# Fitting a nanobody to the strands and loops of ribosomal protein uL24

A surface that mixes charged side chains, exposed backbone and small nonpolar patches poses a chemical problem: a binder must cover the nonpolar parts while compensating every polar group it deprives of water. The site considered here, on large ribosomal subunit protein uL24 from Acidobacteriota, was such a surface. All complexes were modelled, so every outcome is a prediction rather than a measurement.

Target sequence: MAGVKRSKIKKNDQVEIIAGRDKGKRGRVLEVAPAKGKIKIEGAGMIKRHQRANPQSNRGGGIIEKEAFIDISNVQLIDPQSGKPTRIKYHLESDGSKTRVSATSGDSIEK

Starting nanobody: DVQLVESGGGLVQPGGSLRLSCAASESLSSIYFMAWYRQGPGEQRELVAVITSRGGTRYADSVKGRFTISRDNAKNMVYLLMSNLRPEDTAVYYCNRGSIPPWGQGTQVTVSS

Co-folded model of the target and the binder:
Amino acid sequence: MAGVKRSKIKKNDQVEIIAGRDKGKRGRVLEVAPAKGKIKIEGAGMIKRHQRANPQSNRGGGIIEKEAFIDISNVQLIDPQSGKPTRIKYHLESDGSKTRVSATSGDSIEK
Amino acid sequence: DVQLVESGGGLVQPGGSLRLSCAASESLSSIYFMAWYRQGPGEQRELVAVITSRGGTRYADSVKGRFTISRDNAKNMVYLLMSNLRPEDTAVYYCNRGSIPPWGQGTQVTVSS
């Protein structure tokens, strides 16, 4: 069986939504669900949820906004060189590891 | 959410120097780049300088050779050292993770004789 589809986008990446109803929004990646091809981005795909009060933490209940999963194909990383969204390529290192680089600038996204 | 707090602005004469600071609420090593922006009177906010987690830097043409972005991971700080300041550098300066709302209050830099 062919391997699992590999996501180029990771948690904590700084990304822009490039298609769909949240097009143009930017945020930090909160969660990636690679098997589903979905991603959760801080401040995007907002939905309202009813949150139960938690007396142990002294947190009040009510209606809150939470990020919903959106399609990962609608998202690109922000290129640190230009400040604009870009596609990502892999650069294969001599030790066999892969480093993500910007398709536009060639600059490494890692670290 | 990462909290970013700008400081270090003030009034300075042309040719002077000033160091801006950006305090981050979480480890800078988990943030692949940080940037300084500025917004002058009647202007749109513009990118000034970028520093990546690997230490790579990039500057707007208008500030090359005069501004230096740096970071101190032990203190979770990003700095912008501004030298040879000009009146056109007058602006509110903001740090951010790539124009990702919300923006902080910023820190005012005023260059005037």
């Amino acid at each position: 069986m062919a391997g699992v589809k590999r996501s180029k986008i990771k948690k904590n990446d700084q990304v822009e939504i490039i298609a769909g109803r949240d097009k143009g929004k930017r945020g930090r990646v909160l969660e990636v669900a690679p098997a589903k091809g979905k991603i959760k981005i801080e401040g995007a795909g907002m939905i309202k949820r009813h949150q139960r009060a938690n007396p142990q933490s002294n947190r009040g209940g009510g209606i809150i906004e939470k990020e919903a999963f959106i399609d990962i194909s609608n998202v690109q990383l922000i290129d640190p060189q230009s400040g604009k969204p870009t596609r990502i390529k892999y650069h294969l290192e001599s030790d066999g590891s892969k480093t993500r680089v910007s398709a536009t600038s060639g600059d490494s996204i890692e670290k | 959410d990462v909290q970013l707090v700008e400081s270090g602005g003030g009034l300075v004469q042309p040719g002077g120097s000033l160091r801006l600071s950006c305090a981050a609420s979480e480890s800078l090593s988990s943030i692949y780049f940080m940037a300084w922006y500025r917004q002058g009177p009647g202007e749109q906010r513009e990118l000034v300088a970028v520093i990546t987690s690997r230490g790579g830097t990039r500057y707007a043409d208008s500030v090359k050779g005069r501004f230096t972005i740096s970071r101190d991971n032990a203190k979770n700080m990003v700095y912008l050292l501004m030298s040879n300041l000009r009146p056109e550098d007058t602006a509110v300066y903001y740090c951010n993770r790539g124009s990702i709302p919300p923006w902080g209050q910023g820190t005012q830099v005023t260059v005037s004789s």

Residues are numbered sequentially along each chain, not by an antibody scheme. All replacements were in the binder, and each design was compared with the reference, the best design up to that point.

## CDR3 and CDR1 along the target's strands

The first design replaced G with L at position 98, in CDR3, and ranked worse than the starting nanobody. The glycine had used its backbone to hydrogen-bond with target R26. No reliable binding geometry emerged for the variant, so contacts could not explain the decline.

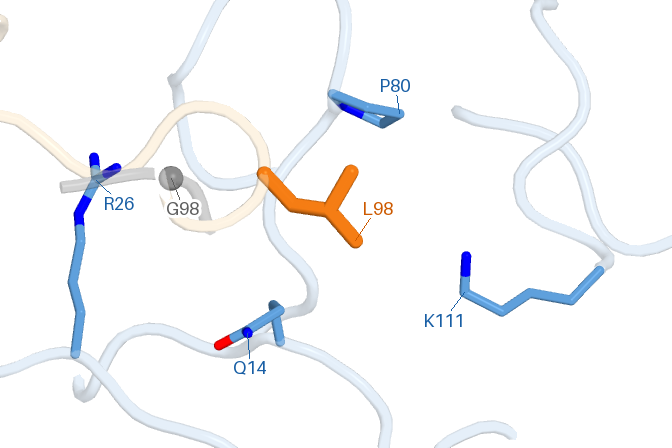
G to L at position 98, with the old residue in gray, the new in orange, and target Q14, R26, P80 and K111 in blue. Dashes in these pictures mark polar contacts in a single prediction; the text follows the consensus of the predictions, so the two can differ.

Combining Y to F at position 32 with I to L at position 100 left the ranking about level, and the reference stood. In CDR1, F32 kept the backbone hydrogen bond to target Q14 but lost the tyrosine's bonds to the main chain of target Q14 and I78. Binder L100 lay against target Q14, R26 and G27, as isoleucine had. This suggested that the hydroxyl at position 32 was dispensable, unless the replacements offset each other.

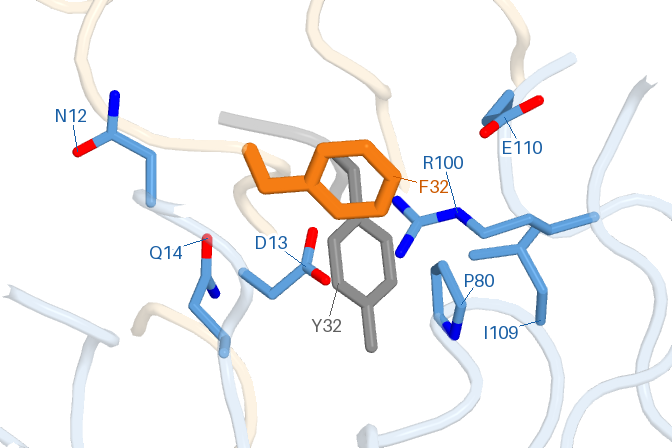
Y to F at position 32, near target D13, Q14, I109 and E110.

## CDR2 and CDR1 around the target's loops

With S to E at position 53 and R to S at position 58, the design ranked worse. In the reference, S53 had hydrogen-bonded to the backbone of target K111, and R58 had rested against target Q81. The variant could not be placed with confidence. A carboxylate near target E110 and the chain's end may have been unfavorable, but shortening the arginine could equally have mattered.

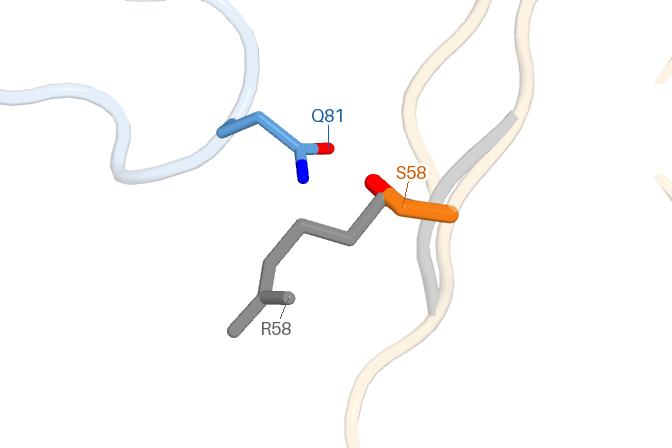
R to S at position 58, overlaid on the reference pose beside target Q81.

Replacing F with Y at position 33 gave a design that ranked far worse. The phenylalanine had packed against target Q14, I78 and P80, with its backbone bonded to Q14. Burying an added hydroxyl is costly unless the surroundings let it reach a partner. That was only a possible cause, since the model settled on no dependable pose.

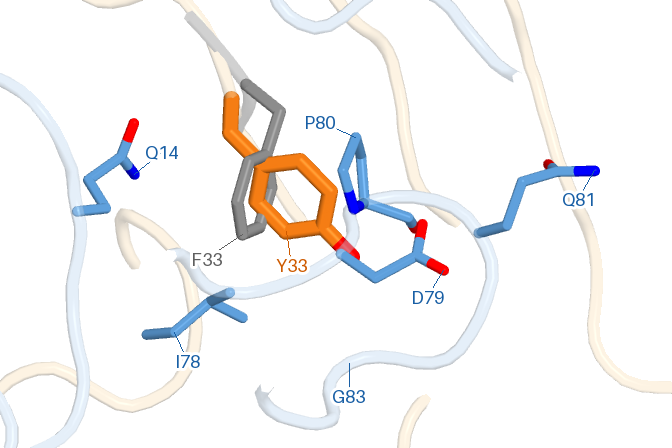
F to Y at position 33, superimposed on the reference pose with target Q14, I78 and P80.

The same F to Y at position 33, now joined by Y to I at position 32, ranked better. The smaller I32 only grazed the target and gave up the old tyrosine's hydrogen bond to the backbone of target I78. Y33 took over that bond while touching target P80. Elsewhere, binder L47 met target Q81, and binder T52 packed against target E110 and bonded to its backbone.

Only position 32 distinguished this design from the previous one, which suggested that Y33 could be accommodated once its bulky neighbor was gone. Both replacements were carried into the new reference.

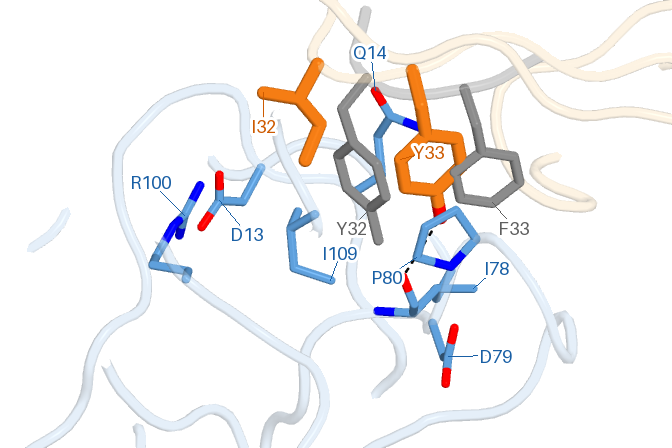
Y to I at position 32 and F to Y at position 33, with target D13, Q14, I78, P80 and I109.

A design with V to I at position 50 ranked far worse. The valine had sat against the nonpolar ring of target P80. Isoleucine offers the same chemistry with an extra carbon, so crowding was a plausible cause, although there was no trustworthy complex to confirm it.

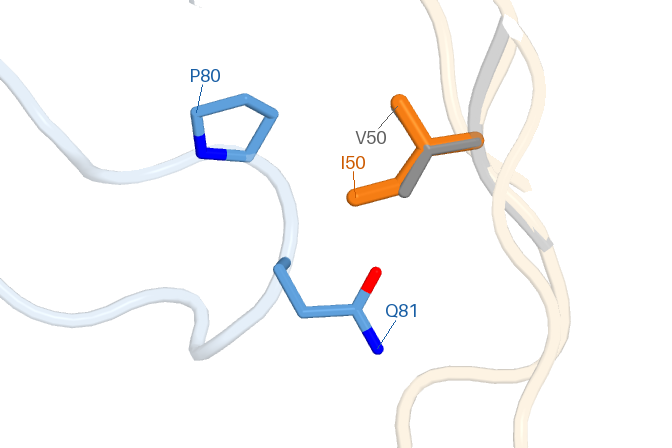
V to I at position 50, overlaid on the reference pose near target P80 and Q81.

After G to S at position 56, the ranking was far worse. The glycine had merely brushed target K111, and the variant's placement was uncertain, so contacts offered little explanation. Glycine permits backbone angles that other residues resist, and CDR2 may have needed that freedom.

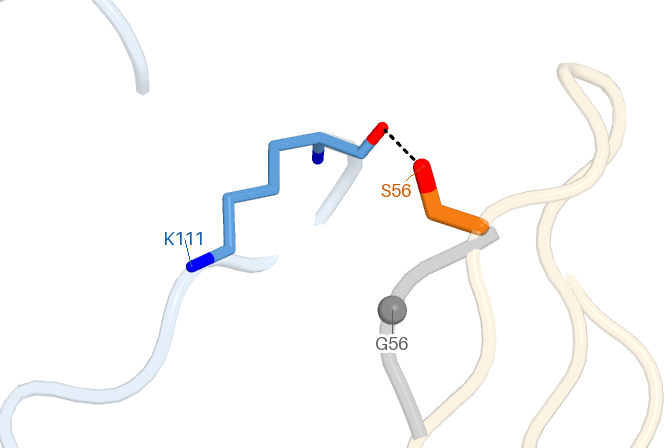
G to S at position 56, beside target K111.

## CDR3 and CDR2 on the flanks of the site

Replacing S with G at position 99 produced a design that ranked better and became the reference. Both residues made only glancing contact with target R26. Binder E26 lost its salt bridge to target R28, binder Y33 its bond to the target I78 backbone, and binder L47 its contact with target Q81. These losses did not explain the gain; perhaps glycine eased strain in CDR3.

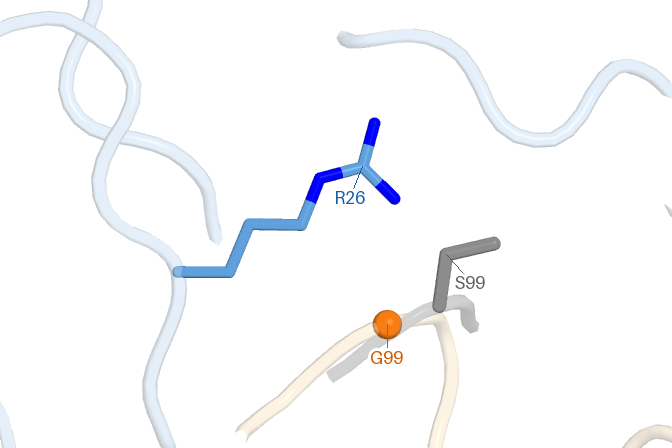
S to G at position 99, beside target R26.

Together, V to D at position 50 and G to E at position 98 ranked far worse. The reference had set V50 against target P80 and bonded the G98 backbone to target R26, whereas the variant found no convincing pose. A proline ring cannot repay a carboxylate for lost water, which made D50 a reasonable suspect, but the effects of the two charges were not separated.

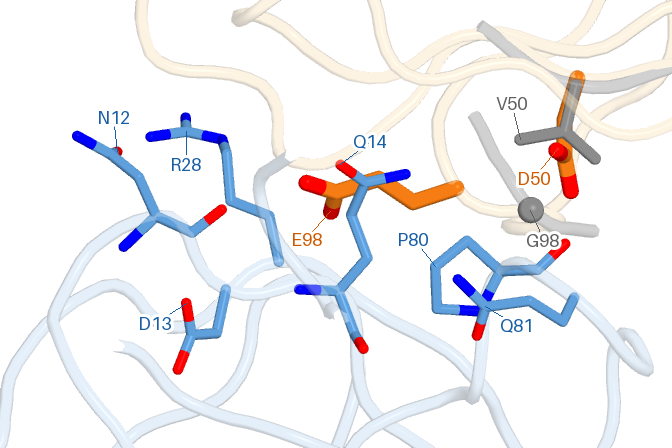
V to D at position 50 and G to E at position 98, laid onto the reference pose with target Q14, R28, P80 and Q81.

The design carrying T to L at position 52 and G to L at position 98 ranked far better. L52 surrendered the threonine's hydrogen bond to the target E110 backbone, but still packed against E110 and K111 and now reached P80. L98 preserved the backbone bond to target R26 and added contact with target I78. Binder Y33 bonded to the main chain of target I78 and I109, binder I32 met target N12, and binder R54 let go of target E110.

Fuller coverage of nonpolar target I78 and P80 probably helped, although neither leucine could be credited alone. L98 had ranked worse in the starting nanobody, so its effect seemed to depend on the surrounding sequence. This design became the reference.

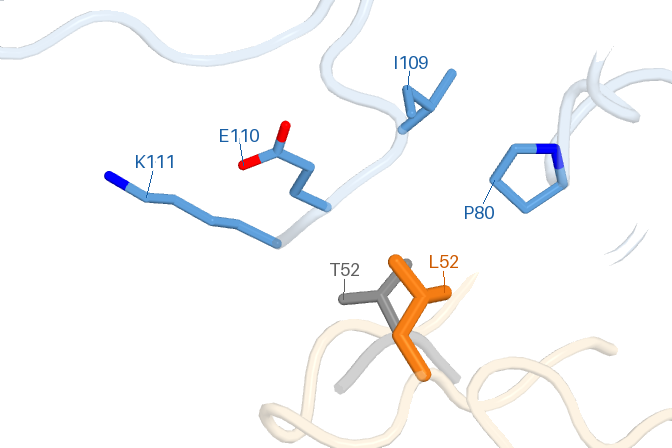
T to L at position 52, with target P80, I109, E110 and K111.

## The patch around target I78 and P80

Pairing Y to H at position 33 with L to G at position 98 made the design rank far worse. H33 still touched target Q14 and P80, but no longer bonded to the backbone of target I78 and I109. G98 kept its bond to target R26 and had no side chain to cover I78. Binder R58 gained a salt bridge with target D107 while leaving P80 and S108. Histidine's shorter reach, the missing leucine, or both could have been responsible.

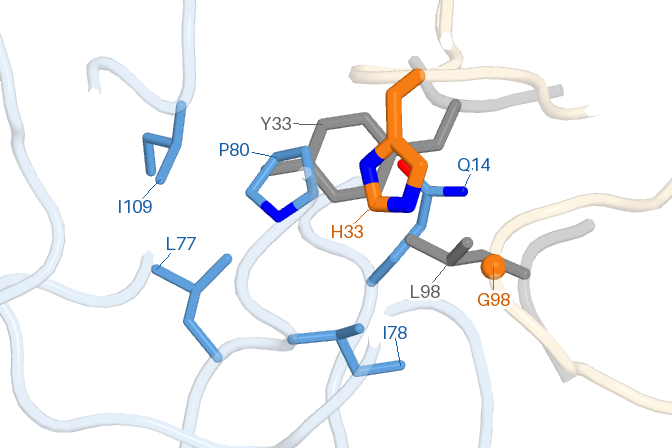
Y to H at position 33 and L to G at position 98, with target Q14, L77, I78, P80 and I109.

When I to N at position 32 accompanied L to Y at position 98, the design ranked worse. N32 exchanged packing against target N12 for a hydrogen bond to D13. Y98 spread across target I78, P80 and G83 and bonded to the backbone of that loop. However, binder V50 left target P80, binder Y33 lost its bond to target I109, and binder Y59 lost its backbone bond to target Q81. The new polar contacts apparently did not repay the disturbance of existing ones.

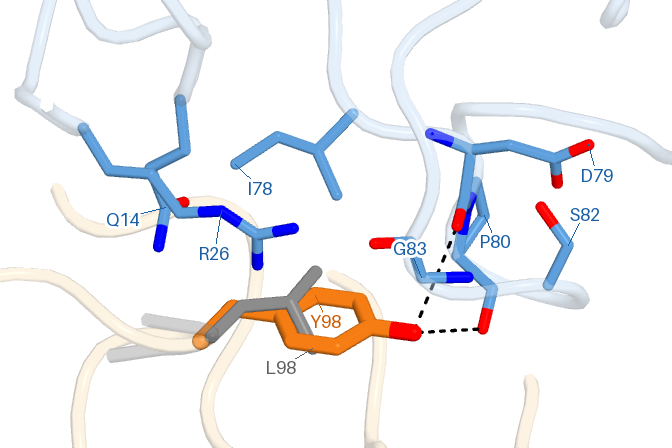
L to Y at position 98, near target R26, I78, D79, P80 and G83.

## The target's C-terminal loop

The combination of L to V at position 52 and R to Y at position 58 ranked worse than the reference. The shorter V52 held target P80 and K111 but lost E110. Y58 reproduced much of the arginine's role at target P80, Q81 and S108, and added contact with D107, yet lacked the bond to the K111 backbone. Either replacement may have loosened the predicted hold on the target's tail.

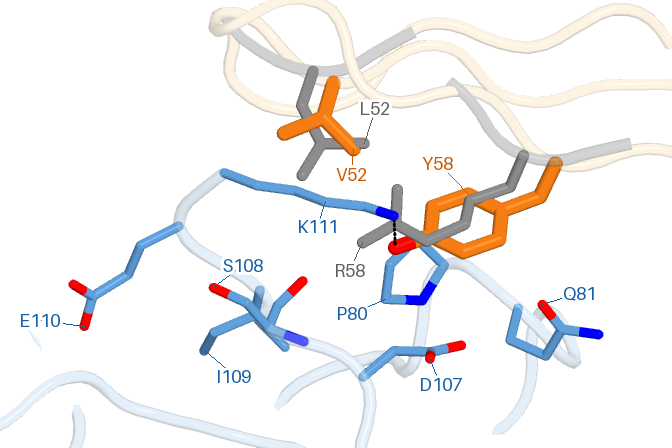
L to V at position 52 and R to Y at position 58, with target P80, Q81, D107, S108, E110 and K111.

With S to R at position 30 and Y to W at position 33, the ranking became far worse. S30 had only skimmed target N12 and R28, and R30 found no lasting partner. W33 packed against target Q14, L77, P80 and I109 without the tyrosine's hydrogen bonds to the I78 and I109 backbone. Like the histidine design, this pointed to a role for the hydroxyl in this reference, though neither design changed position 33 alone.

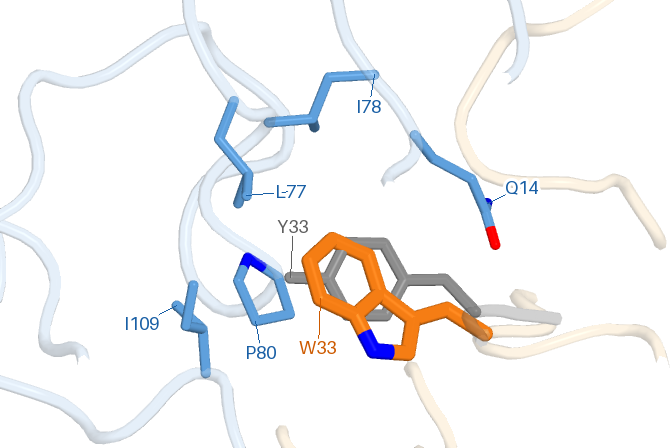
Y to W at position 33, among target Q14, L77, I78, P80 and I109.

On its own, L to F at position 52 ranked worse. The ring retained the leucine's contacts with target P80, E110 and K111 and added I109. Meanwhile, binder Y33 lost its bond to the target I78 backbone, and binder R58 its bond to that of K111. The extra bulk seemed to gain packing at the expense of its neighbors' hydrogen bonds.

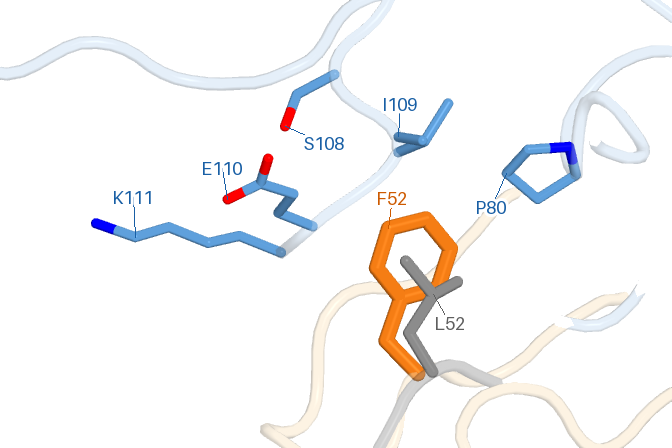
L to F at position 52, with target P80, I109, E110 and K111.

## The arginines of CDR3 and CDR2

A design with R to Y at position 97 and I to L at position 100 ranked far worse. Y97 kept the backbone bond to target Q14 and removed a positive charge from beside target R28, but forfeited the salt bridge with target E42. L100 touched target R26 without reaching Q14 or G27. Binder Y33, R58 and Y59 also lost hydrogen bonds. Because L100 had appeared in an earlier design that ranked level, the missing salt bridge was the likelier cause, although the backgrounds differed.

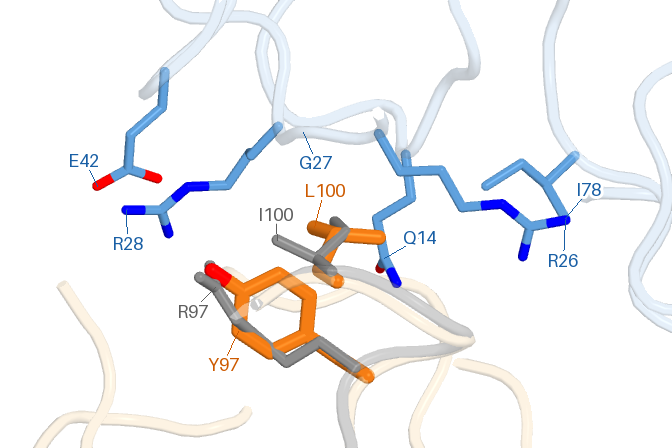
R to Y at position 97 and I to L at position 100, with target Q14, R26, G27, R28 and E42.

Replacing I with L at position 32 and R with W at position 58 gave a far worse ranking. L32 made the same contacts as isoleucine with target N12 and Q14. W58 packed against target Q81 and bonded to its backbone, but abandoned P80, S108 and K111. The rigid indole probably could not span the target's loops as the long, flexible arginine had, though a contribution from L32 was not excluded.

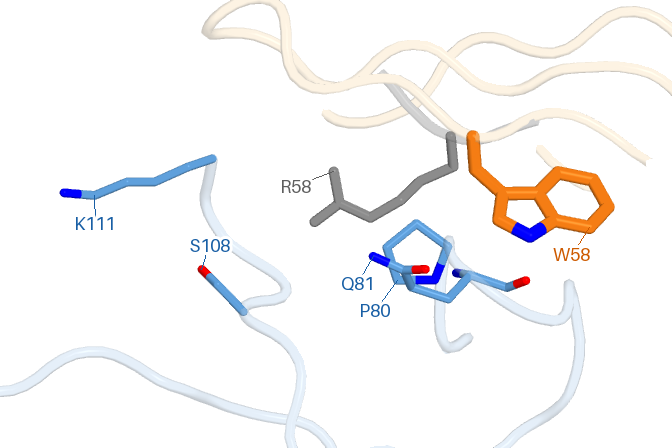
R to W at position 58, with target P80, Q81, S108 and K111.

When R to S at position 58 was combined with R to Y at position 97, the design ranked far worse. It removed both the side chain that had bonded to the backbone of target S108 and K111 and the one that had paired with target E42. Those losses were a plausible explanation, but the modelled complex was too uncertain to interpret.

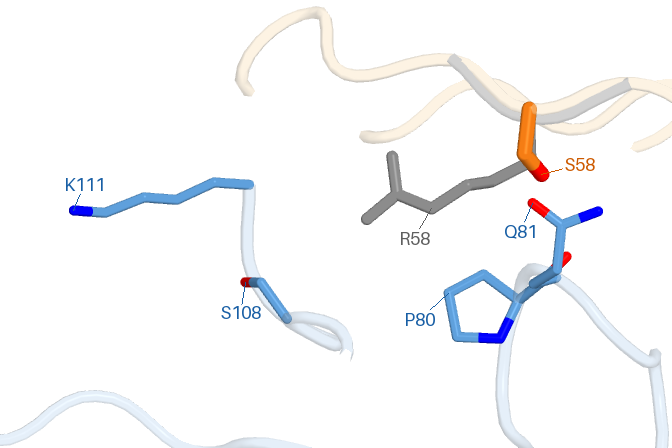
R to S at position 58, superimposed on the reference pose with target P80, Q81, S108 and K111.

## The interface as a whole

The best design was the reference established by the leucines at positions 52 and 98. It carried Y to I at position 32, F to Y at position 33, T to L at position 52, G to L at position 98 and S to G at position 99. It ranked far better than the start, and its interface was predicted with confidence.

Final sequence: DVQLVESGGGLVQPGGSLRLSCAASESLSSIIYMAWYRQGPGEQRELVAVILSRGGTRYADSVKGRFTISRDNAKNMVYLLMSNLRPEDTAVYYCNRLGIPPWGQGTQVTVSS

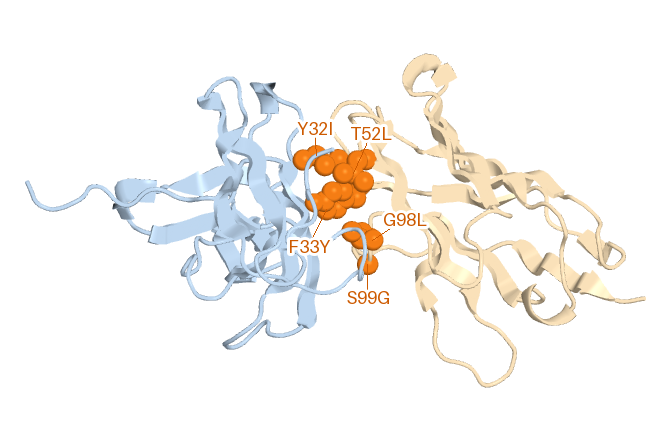
The final complex, with the target in pale blue, the binder in pale orange and the side chains that differ from the start as orange spheres.

The predictions favored a binder that covered target I78 and P80 with moderately sized aliphatic side chains: V at position 50 and L at positions 52 and 98. They favored Y at position 33, bonding to the backbone of target I78 and I109, when I rather than Y occupied position 32. Around this center, binder R58 reached the backbone of the target's tail, binder R97 paired with target E42, and binder I100 lay against the strands. The binder's own backbone at positions 32, 33, 97 and 98 engaged target Q14 or R26, and G was preferred to S at positions 56 and 99.

The predictions disfavored extra bulk beyond V50 or L52. Judging from paired replacements, they also disfavored acidic residues at positions 50 and 98, H or W at position 33, and loss of the arginine at position 58 or 97. Larger side chains that added contacts of their own while disrupting those of their neighbors tended to appear in designs that ranked worse.